Designing a nanobody against a Streptomyces immunity protein

The target was a contact-dependent growth inhibition system immunity protein from Streptomyces, possibly a single domain of it, with this sequence: MRVPLGELSAADLRTLLSRQVALPYVLPFAVRLLIEEPLLDACFYEGDLLLAAVNAPASAWALLPEPGARLRAVITTLPEAMVAGLTRGAAEDLARFVARPEMLR

The starting binder was a nanobody of 120 residues: QVQLVETGGGLVQAGGSLRLSCAASGNTLNNFVVGWFRQAPGKQRELVAAIKVDGRTNYADSVKGRFTISRDNTKGSVYLQMNSLKPEDTAVYYCAAHDMRYYSPEGDYWGRGTQVTVSS

Predicted structure:
């Protein structure tokens, strides 16, 4: 896995998201990686960084309207074939993120 | 519900070796993706090595060639063999496992960590 920004790798970001550490700092970096590779396998499985990001608390995303808008754009422009390959639960998590009021304002 | 227990940490001289073990209380790690992470004082927790259910592995560049992650499906355990240790490897080492039935961090489990100290 590549290290896109200094010493923080995709795996580092996934770990910080899992532990909910420094979310306002972590989420913008995760979004930048996800723009380039939405379904990257950061450490556990394909899409694990994306799904960790969308499952971050709404309170963290409320502080980050611009990164949130960018991630919403990534999700809504995913190729239909990629979306069809997701489990129902993963697709529901992505849809829920896109539909959040703080993301749609 | 799943508790991960790390063992095998301790004090070792530079150039020495240690073997860390990770086991799940009341469960086996055979069907989990498992990673070893470390956190040095004042630094972020970082991935050191991971092993998939099918045995594929990946390593941080800083440990390639020196560390080996493996699993023993008979015991349901995962190991990190650490050779040619350097003072820079000093950290608390955490085992983490992901239950592949989940597609979110709710399937993540973390151990409490074991200290590894490498003296020069």
């Amino acid at each position: 896995m590549r290290v896109p920004l200094g010493e923080l790798s995709a795996a580092d970001l996934r770990t910080l998201l899992s532990r909910q550490v420094a979310l306002p700092y972590v989420l913008p970096f995760a979004v930048r990686l996800l723009i380039e590779e939405p379904l990257l396998d950061a450490c556990f499985y394909e899409g694990d960084l994306l799904l960790a990001a969308v499952n971050a608390p709404a309170s963290a995303w409320a502080l980050l309207p611009e990164p949130g808008a960018r991630l919403r754009a990534v999700i809504t422009t995913l190729p239909e074939a990629m979306v069809a390959g997701l489990t129902r639960g993963a697709a529901e998590d992505l849809a829920r993120f896109v539909a959040r009021p703080e993301m749609l304002r | 519900q799943v508790q991960l227990v790390e063992t095998g940490g301790g004090l070792v001289q530079a150039g020495g070796s240690l073997r860390l073990s990770c086991a799940a209380s009341g469960n086996t790690l055979n069907n989990f993706v498992v990673g070893w992470f470390r956190q040095a004082p004042g630094k972020q927790r970082e991935l050191v090595a991971a092993i998939k259910v099918d045995g594929r592995t990946n390593y941080a560049d800083s440990v390639k060639g020196r560390f080996t992650i493996s699993r023993d499906n008979t015991k349901g355990s995962v190991y990190l063999q650490m050779n040619s240790l350097k003072p820079e490897d000093t950290a608390v080492y955490y085992c983490a496992a992901h239950d592949m039935r989940y597609y979110s961090p709710e399937g993540d489990y973390w151990g409490r960590g074991t200290q590894v100290t490498v003296s020069s």

Residues are numbered sequentially along each chain, not by an antibody scheme. All structures and binding effects described here came from computation rather than measurement.

The starting design sat against a target loop running from Asp41 to Tyr45 and the helices beside it. The target's aromatic pair, Phe44 and Tyr45, was met by binder Val33 from CDR1 and by His98 and Met100 from CDR3. Binder Lys52, in CDR2, formed a salt bridge with target Asp41 and a hydrogen bond to the backbone of target Phe44. Farther along CDR3, Tyr103 touched target Tyr45 and Thr87, Pro105 lay against target Arg14, Ser18 and Ala52, and Asp108 paired with target Arg14 and Ser18. The binder's framework contributed Trp110, which rested on target Thr15.

Each mutant was made from the best design so far, called the incumbent, and compared with it.

1. Judged against the incumbent, K52Q was predicted to diminish binding. Binder Lys52 had offered a positive charge to target Asp41 and a hydrogen bond to the backbone of target Phe44. Glutamine can donate hydrogen bonds, but it is shorter and neutral, so it cannot form a salt bridge. The mutant could not be placed on the target with confidence, leaving the lost charge as a plausible explanation only. Lys52 stayed.

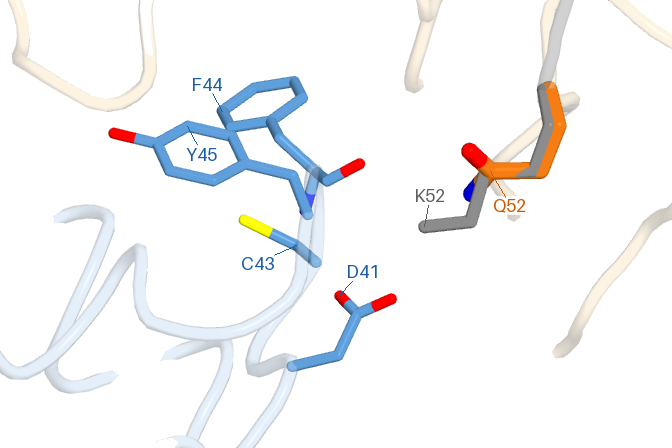
K52Q is laid onto the earlier design's pose, with the old side chain in gray, the new one in orange, and target Asp41, Cys43, Phe44 and Tyr45 in blue. Throughout, dashed lines are the polar contacts of just the one model drawn; a bond that most other predictions lack is treated as absent in the text.

2. Binding after D108N was predicted to be reduced. Binder Asp108 had formed a salt bridge with target Arg14 and a hydrogen bond with target Ser18, whereas the mutant had no reliable pose. Asparagine keeps nearly the same shape while giving up the negative charge, which suggested that the charge itself mattered beside the arginine. The mutation was dropped.

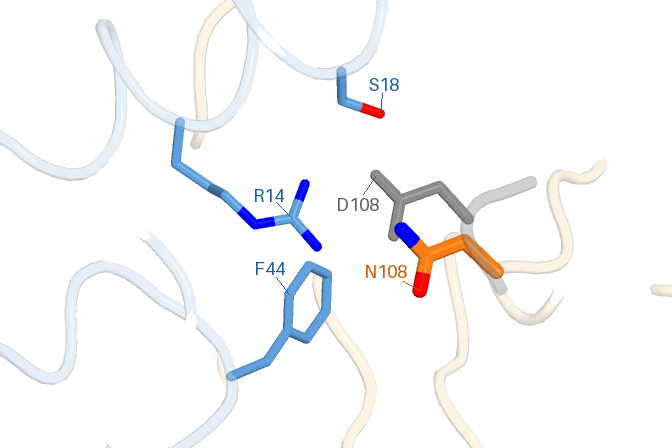
D108N is shown with target Arg14, Ser18 and Phe44.

3. The modelled complex bearing M100W was likely looser than the incumbent's. Binder Met100 had lain against the ring of target Tyr45. A flexible methionine can mould itself to an aromatic face, while the large, rigid tryptophan may not have fitted the same space. Its own contacts could not be read, because the mutant's placement was uncertain. Met100 was retained.

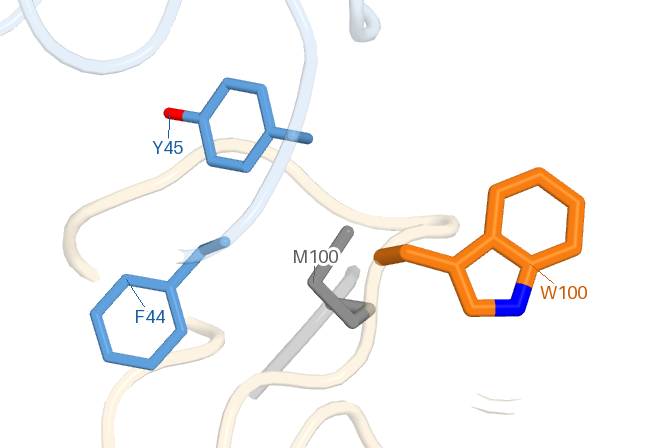
M100W is shown beside target Phe44 and Tyr45.

4. The computed effect of D108R was unfavorable for binding. The mutation replaced the binder's acidic partner for target Arg14 and Ser18 with a longer, positively charged side chain. Repulsion from that arginine was a reasonable inference, although no dependable pose emerged to show it. As with asparagine, the negative charge was gone, and the incumbent stood.

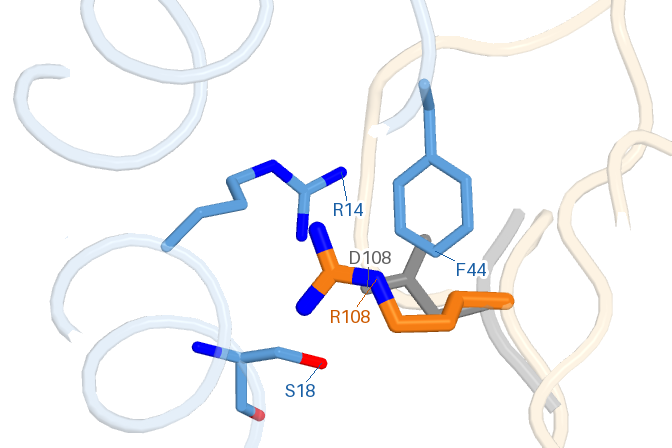
D108R is laid onto the earlier design's pose near target Arg14, Ser18 and Phe44.

5. Between the incumbent and the H98A mutant, the better predicted binder was the incumbent. Binder His98 had rested against both Phe44 and Tyr45 of the target. Cutting its ring back to a methyl group probably removed much of the surface that these aromatic residues leaned on. The mutant found no convincing position on the target, and His98 was kept.

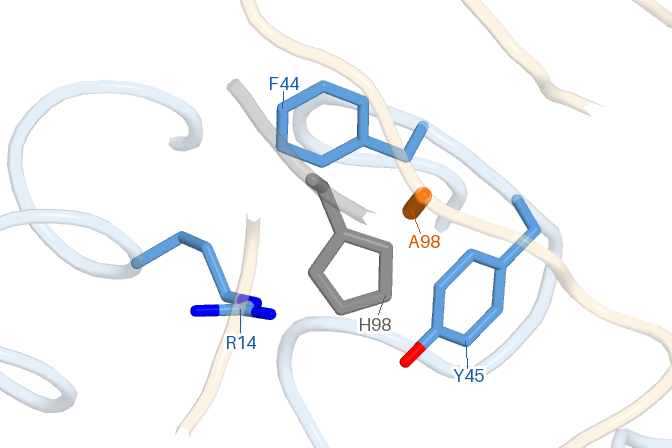
H98A is shown with target Arg14, Phe44 and Tyr45.

6. Compared with the incumbent, V33S was predicted to improve binding. Binder Val33 had made only nonpolar contact with target Phe44. Serine stayed against that residue and added a hydrogen bond to its backbone, while binder Lys52 exchanged its own bond to that backbone for packing against Phe44. A small hydroxyl side chain seemed to suit a loop whose main chain was open to a polar partner. V33S was carried forward.

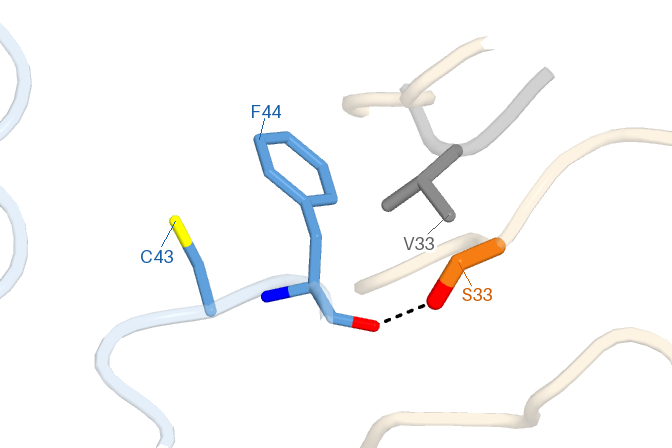
V33S is shown beside target Cys43 and Phe44.

7. Predicted binding after A97V was improved. Binder residue 97, at the base of CDR3, only grazed target Phe44 as either alanine or valine. The new contacts lay in the binder's framework, where Phe37 met target Phe44 and Leu47 met target Cys43. Valine favors β-strands and is modestly larger than alanine, so it may have acted indirectly by settling this face of the nanobody. The incumbent became V33S+A97V.

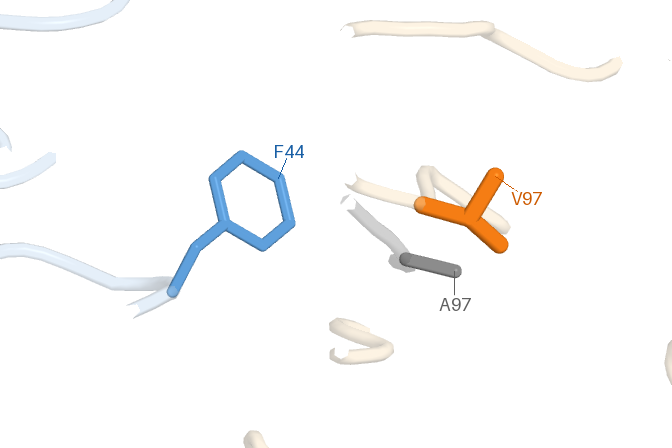
A97V is shown with target Phe44.

8. With V34W, the modelled complex was about as tight as the incumbent's. Neither valine nor tryptophan at this binder CDR1 position had appreciable contact with target Phe44. Elsewhere, binder Leu47 left target Cys43, and binder Lys52 lost a hydrogen bond that it had by then formed to the Cys43 backbone. The contacts did not explain why these losses carried no evident cost. Val34 stayed.

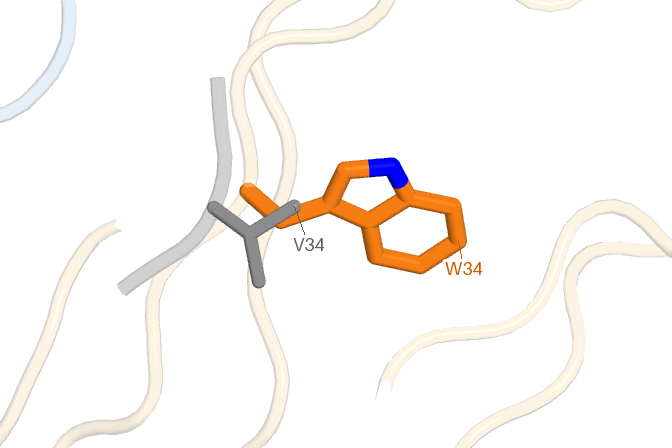
V34W is shown with no target residue close enough to be drawn.

9. The predicted effect of K52D on binding was unfavorable. In the incumbent, binder Lys52 paired with target Asp41, bonded to the backbone of target Cys43 and lay along target Phe44. Aspartate kept no consistent contact with the target. It is short and carries the same charge as Asp41, so this result, together with K52Q, pointed to a need for reach and positive charge. The mutation was discarded.

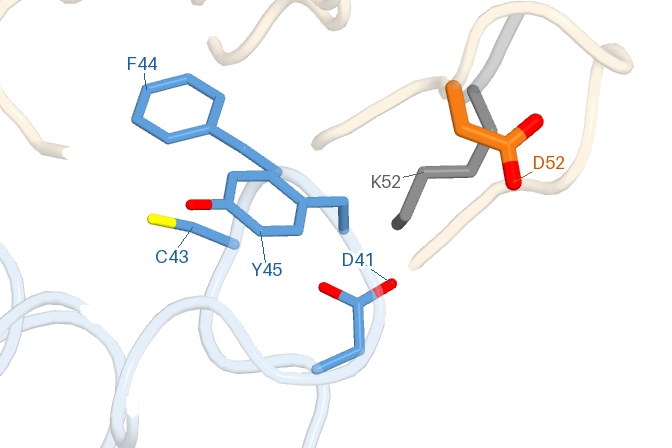
K52D is shown with target Asp41, Cys43, Phe44 and Tyr45.

10. Of the incumbent and the Y103V mutant, the mutant was expected to bind better. Binder Tyr103 had made a backbone hydrogen bond with target Tyr45 and, by this stage, lay across target Gly89, Ala90 and Asp93. Valine instead nestled against target Leu51 and Gly89. Its neighbor, binder Ser104, gained hydrogen bonds to target Arg14 and Tyr45, including a backbone bond with the latter. In exchange, binder Phe37 left target Phe44 and binder Pro105 left target Ala52. The compact hydrophobic side chain probably let CDR3 reseat in a way that outweighed those losses. The incumbent became V33S+A97V+Y103V.

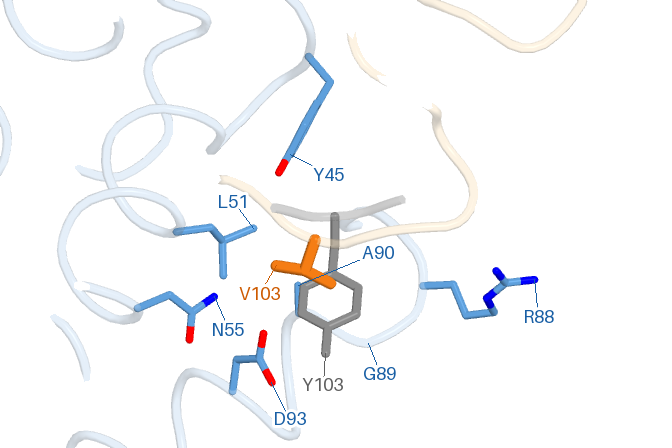
Y103V is shown among target Tyr45, Leu51, Asn55, Arg88, Gly89, Ala90 and Asp93.

11. Set against the incumbent, V97F gave weaker predicted binding. Like valine, phenylalanine at binder position 97 scarcely reached target Phe44, and the contacts offered no explanation. One possibility was that the bulky ring crowded the base of CDR3 without adding useful interface. Val97 was kept.

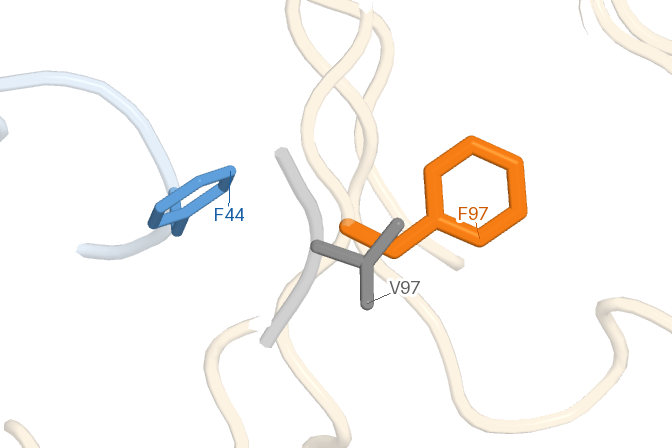
V97F is shown with target Phe44.

12. Binding after R101S was computed to be reduced. Neither side chain at this binder CDR3 position held a lasting contact with the target. Even so, binder Ser104 lost its packing against target Leu51, and binder Asp108 lost its hydrogen bond to target Ser18. Arginine may have supported the loop's conformation, a reminder that a residue without direct contacts is not always free to change. Arg101 remained.

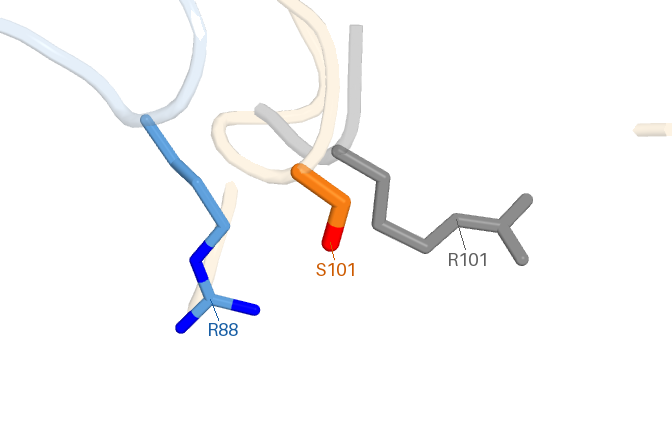
R101S is shown with target Arg88.

13. The complex bearing V97I was predicted to be looser than the incumbent's. Binder residue 97 again only brushed target Phe44. Binder Phe37 regained its contact with that residue, but binder Leu47 came away from target Cys43. Isoleucine is branched like valine and just one carbon larger. With alanine and phenylalanine also less favored, the result suggested a narrow size preference, and valine stayed.

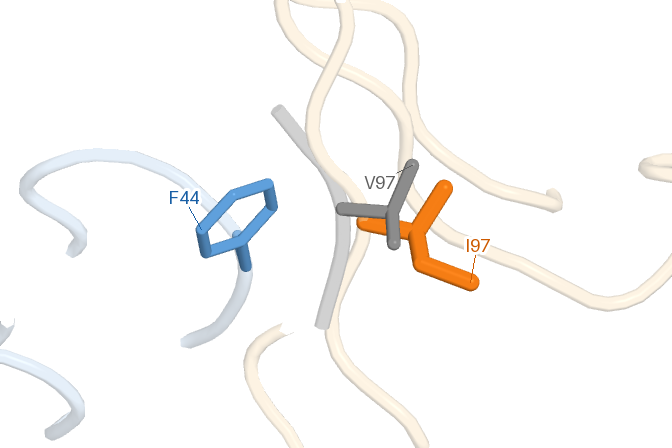
V97I is shown with target Phe44.

14. The computed effect of D108S was strongly unfavorable for binding. Where binder Asp108 had held target Arg14 and Ser18, the short, neutral serine hardly reached Arg14. The loss spread to binder Ser104, which gave up a hydrogen bond to target Tyr45 and its packing against target Leu51 and Ala52. The salt bridge thus appeared to anchor the neighboring stretch of CDR3, consistent with the asparagine and arginine mutants. Asp108 was retained.

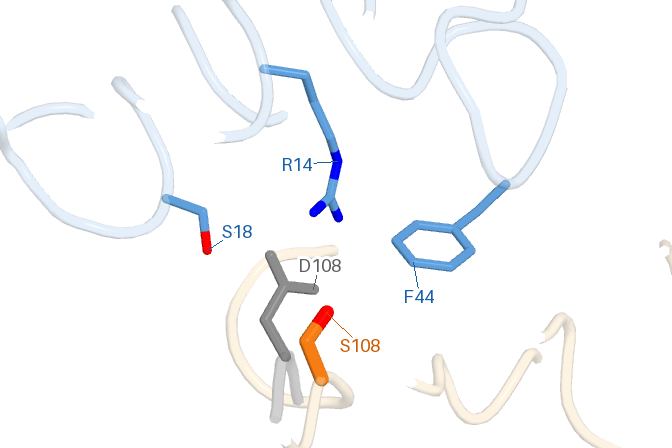
D108S is shown with target Arg14, Ser18 and Phe44.

15. Between the incumbent and the V103G mutant, the predictions favored the incumbent. Binder Val103 had pressed against target Leu51 and Gly89, whereas glycine made only a backbone hydrogen bond with target Tyr45. Binder Ser104 lost its own backbone bond with Tyr45 and its bond to target Arg14. Binder Phe37 shifted from target Cys43 to Phe44, and binder Pro105 returned to target Ala52. This resembled the arrangement seen with tyrosine, so removing bulk was apparently not enough, and valine's own packing probably helped to position Ser104. Val103 stayed.

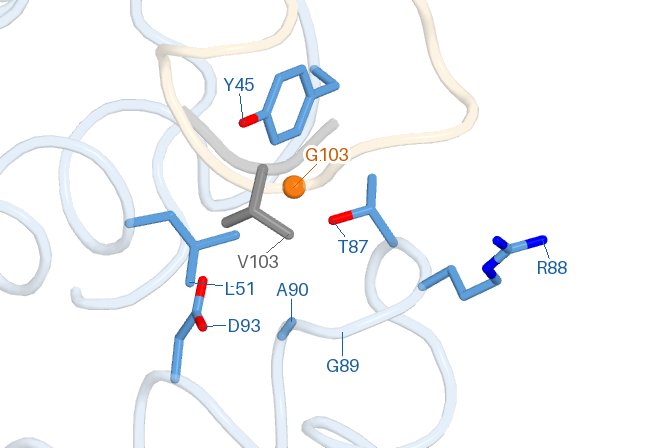
V103G is shown among target Tyr45, Leu51, Thr87, Arg88, Gly89, Ala90 and Asp93.

16. Judged against the incumbent, P105D was predicted to diminish binding greatly. Both proline and aspartate at this binder position lay against target Ser18. Next door, however, binder Ser104 lost hydrogen bonds to target Arg14 and Tyr45, along with its contact with target Ala52. Proline's constrained backbone may have held the loop in shape, and the added charge may also have disturbed the pairing around Arg14. The mutation was dropped.

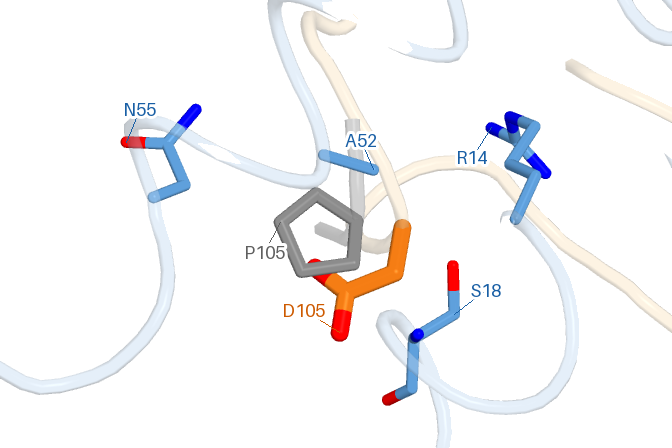
P105D is shown with target Arg14, Ser18, Ala52 and Asn55.

The best design overall was V33S+A97V+Y103V: QVQLVETGGGLVQAGGSLRLSCAASGNTLNNFSVGWFRQAPGKQRELVAAIKVDGRTNYADSVKGRFTISRDNTKGSVYLQMNSLKPEDTAVYYCAVHDMRYVSPEGDYWGRGTQVTVSS

It was predicted to bind far better than the starting design, with moderate confidence in the modelled interface.

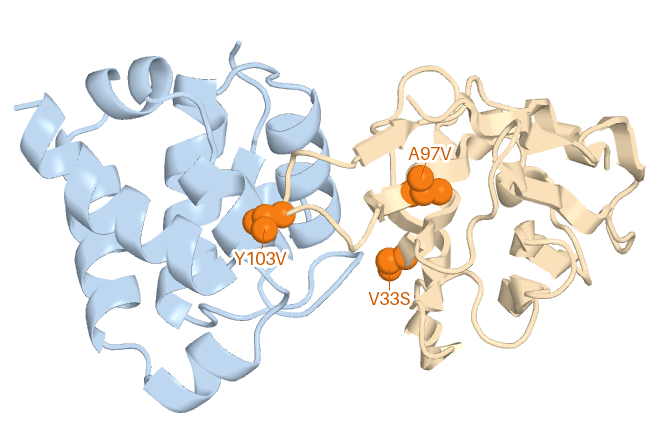
The whole final complex is shown with the target in pale blue, the binder in pale orange, and the side chains changed by V33S+A97V+Y103V as orange spheres.

The predictions favored a binder that covered target Phe44 and Tyr45 and matched the charges on either side. That meant a long, positive Lys52 facing target Asp41 and a negative Asp108 facing target Arg14 and Ser18. Between them, the binder's His98 ring and flexible Met100 supplied packing, while its small, polar Ser33 bonded to the target loop's backbone.

In the binder's CDR3, the predictions favored valine at position 97, a compact hydrophobic valine at 103, and the original Arg101 and Pro105. These accompanied a closely engaged Ser104, which bonded to target Arg14, Tyr45 and Asn55 and lay against target Leu51 and Ala52. The framework added Phe37 on target Cys43, Leu47 on target Ala11 and Cys43, and Trp110 on target Thr15. Neither Ser104 nor these framework residues were mutated, and binder Arg45, close to the like charge of target Arg19, remained an untested possible liability.

The changes to avoid, by these predictions, were neutralizing or reversing the binder's charges at 52 and 108, stripping the side chain from 98 or 103, going larger than valine at 97 or to tryptophan at 100, and replacing Arg101 with serine or Pro105 with aspartate. The largest predicted losses, from D108S and P105D, both came with a disturbance of binder Ser104, so a mutation in this loop was best judged by its neighbors' contacts as well as its own.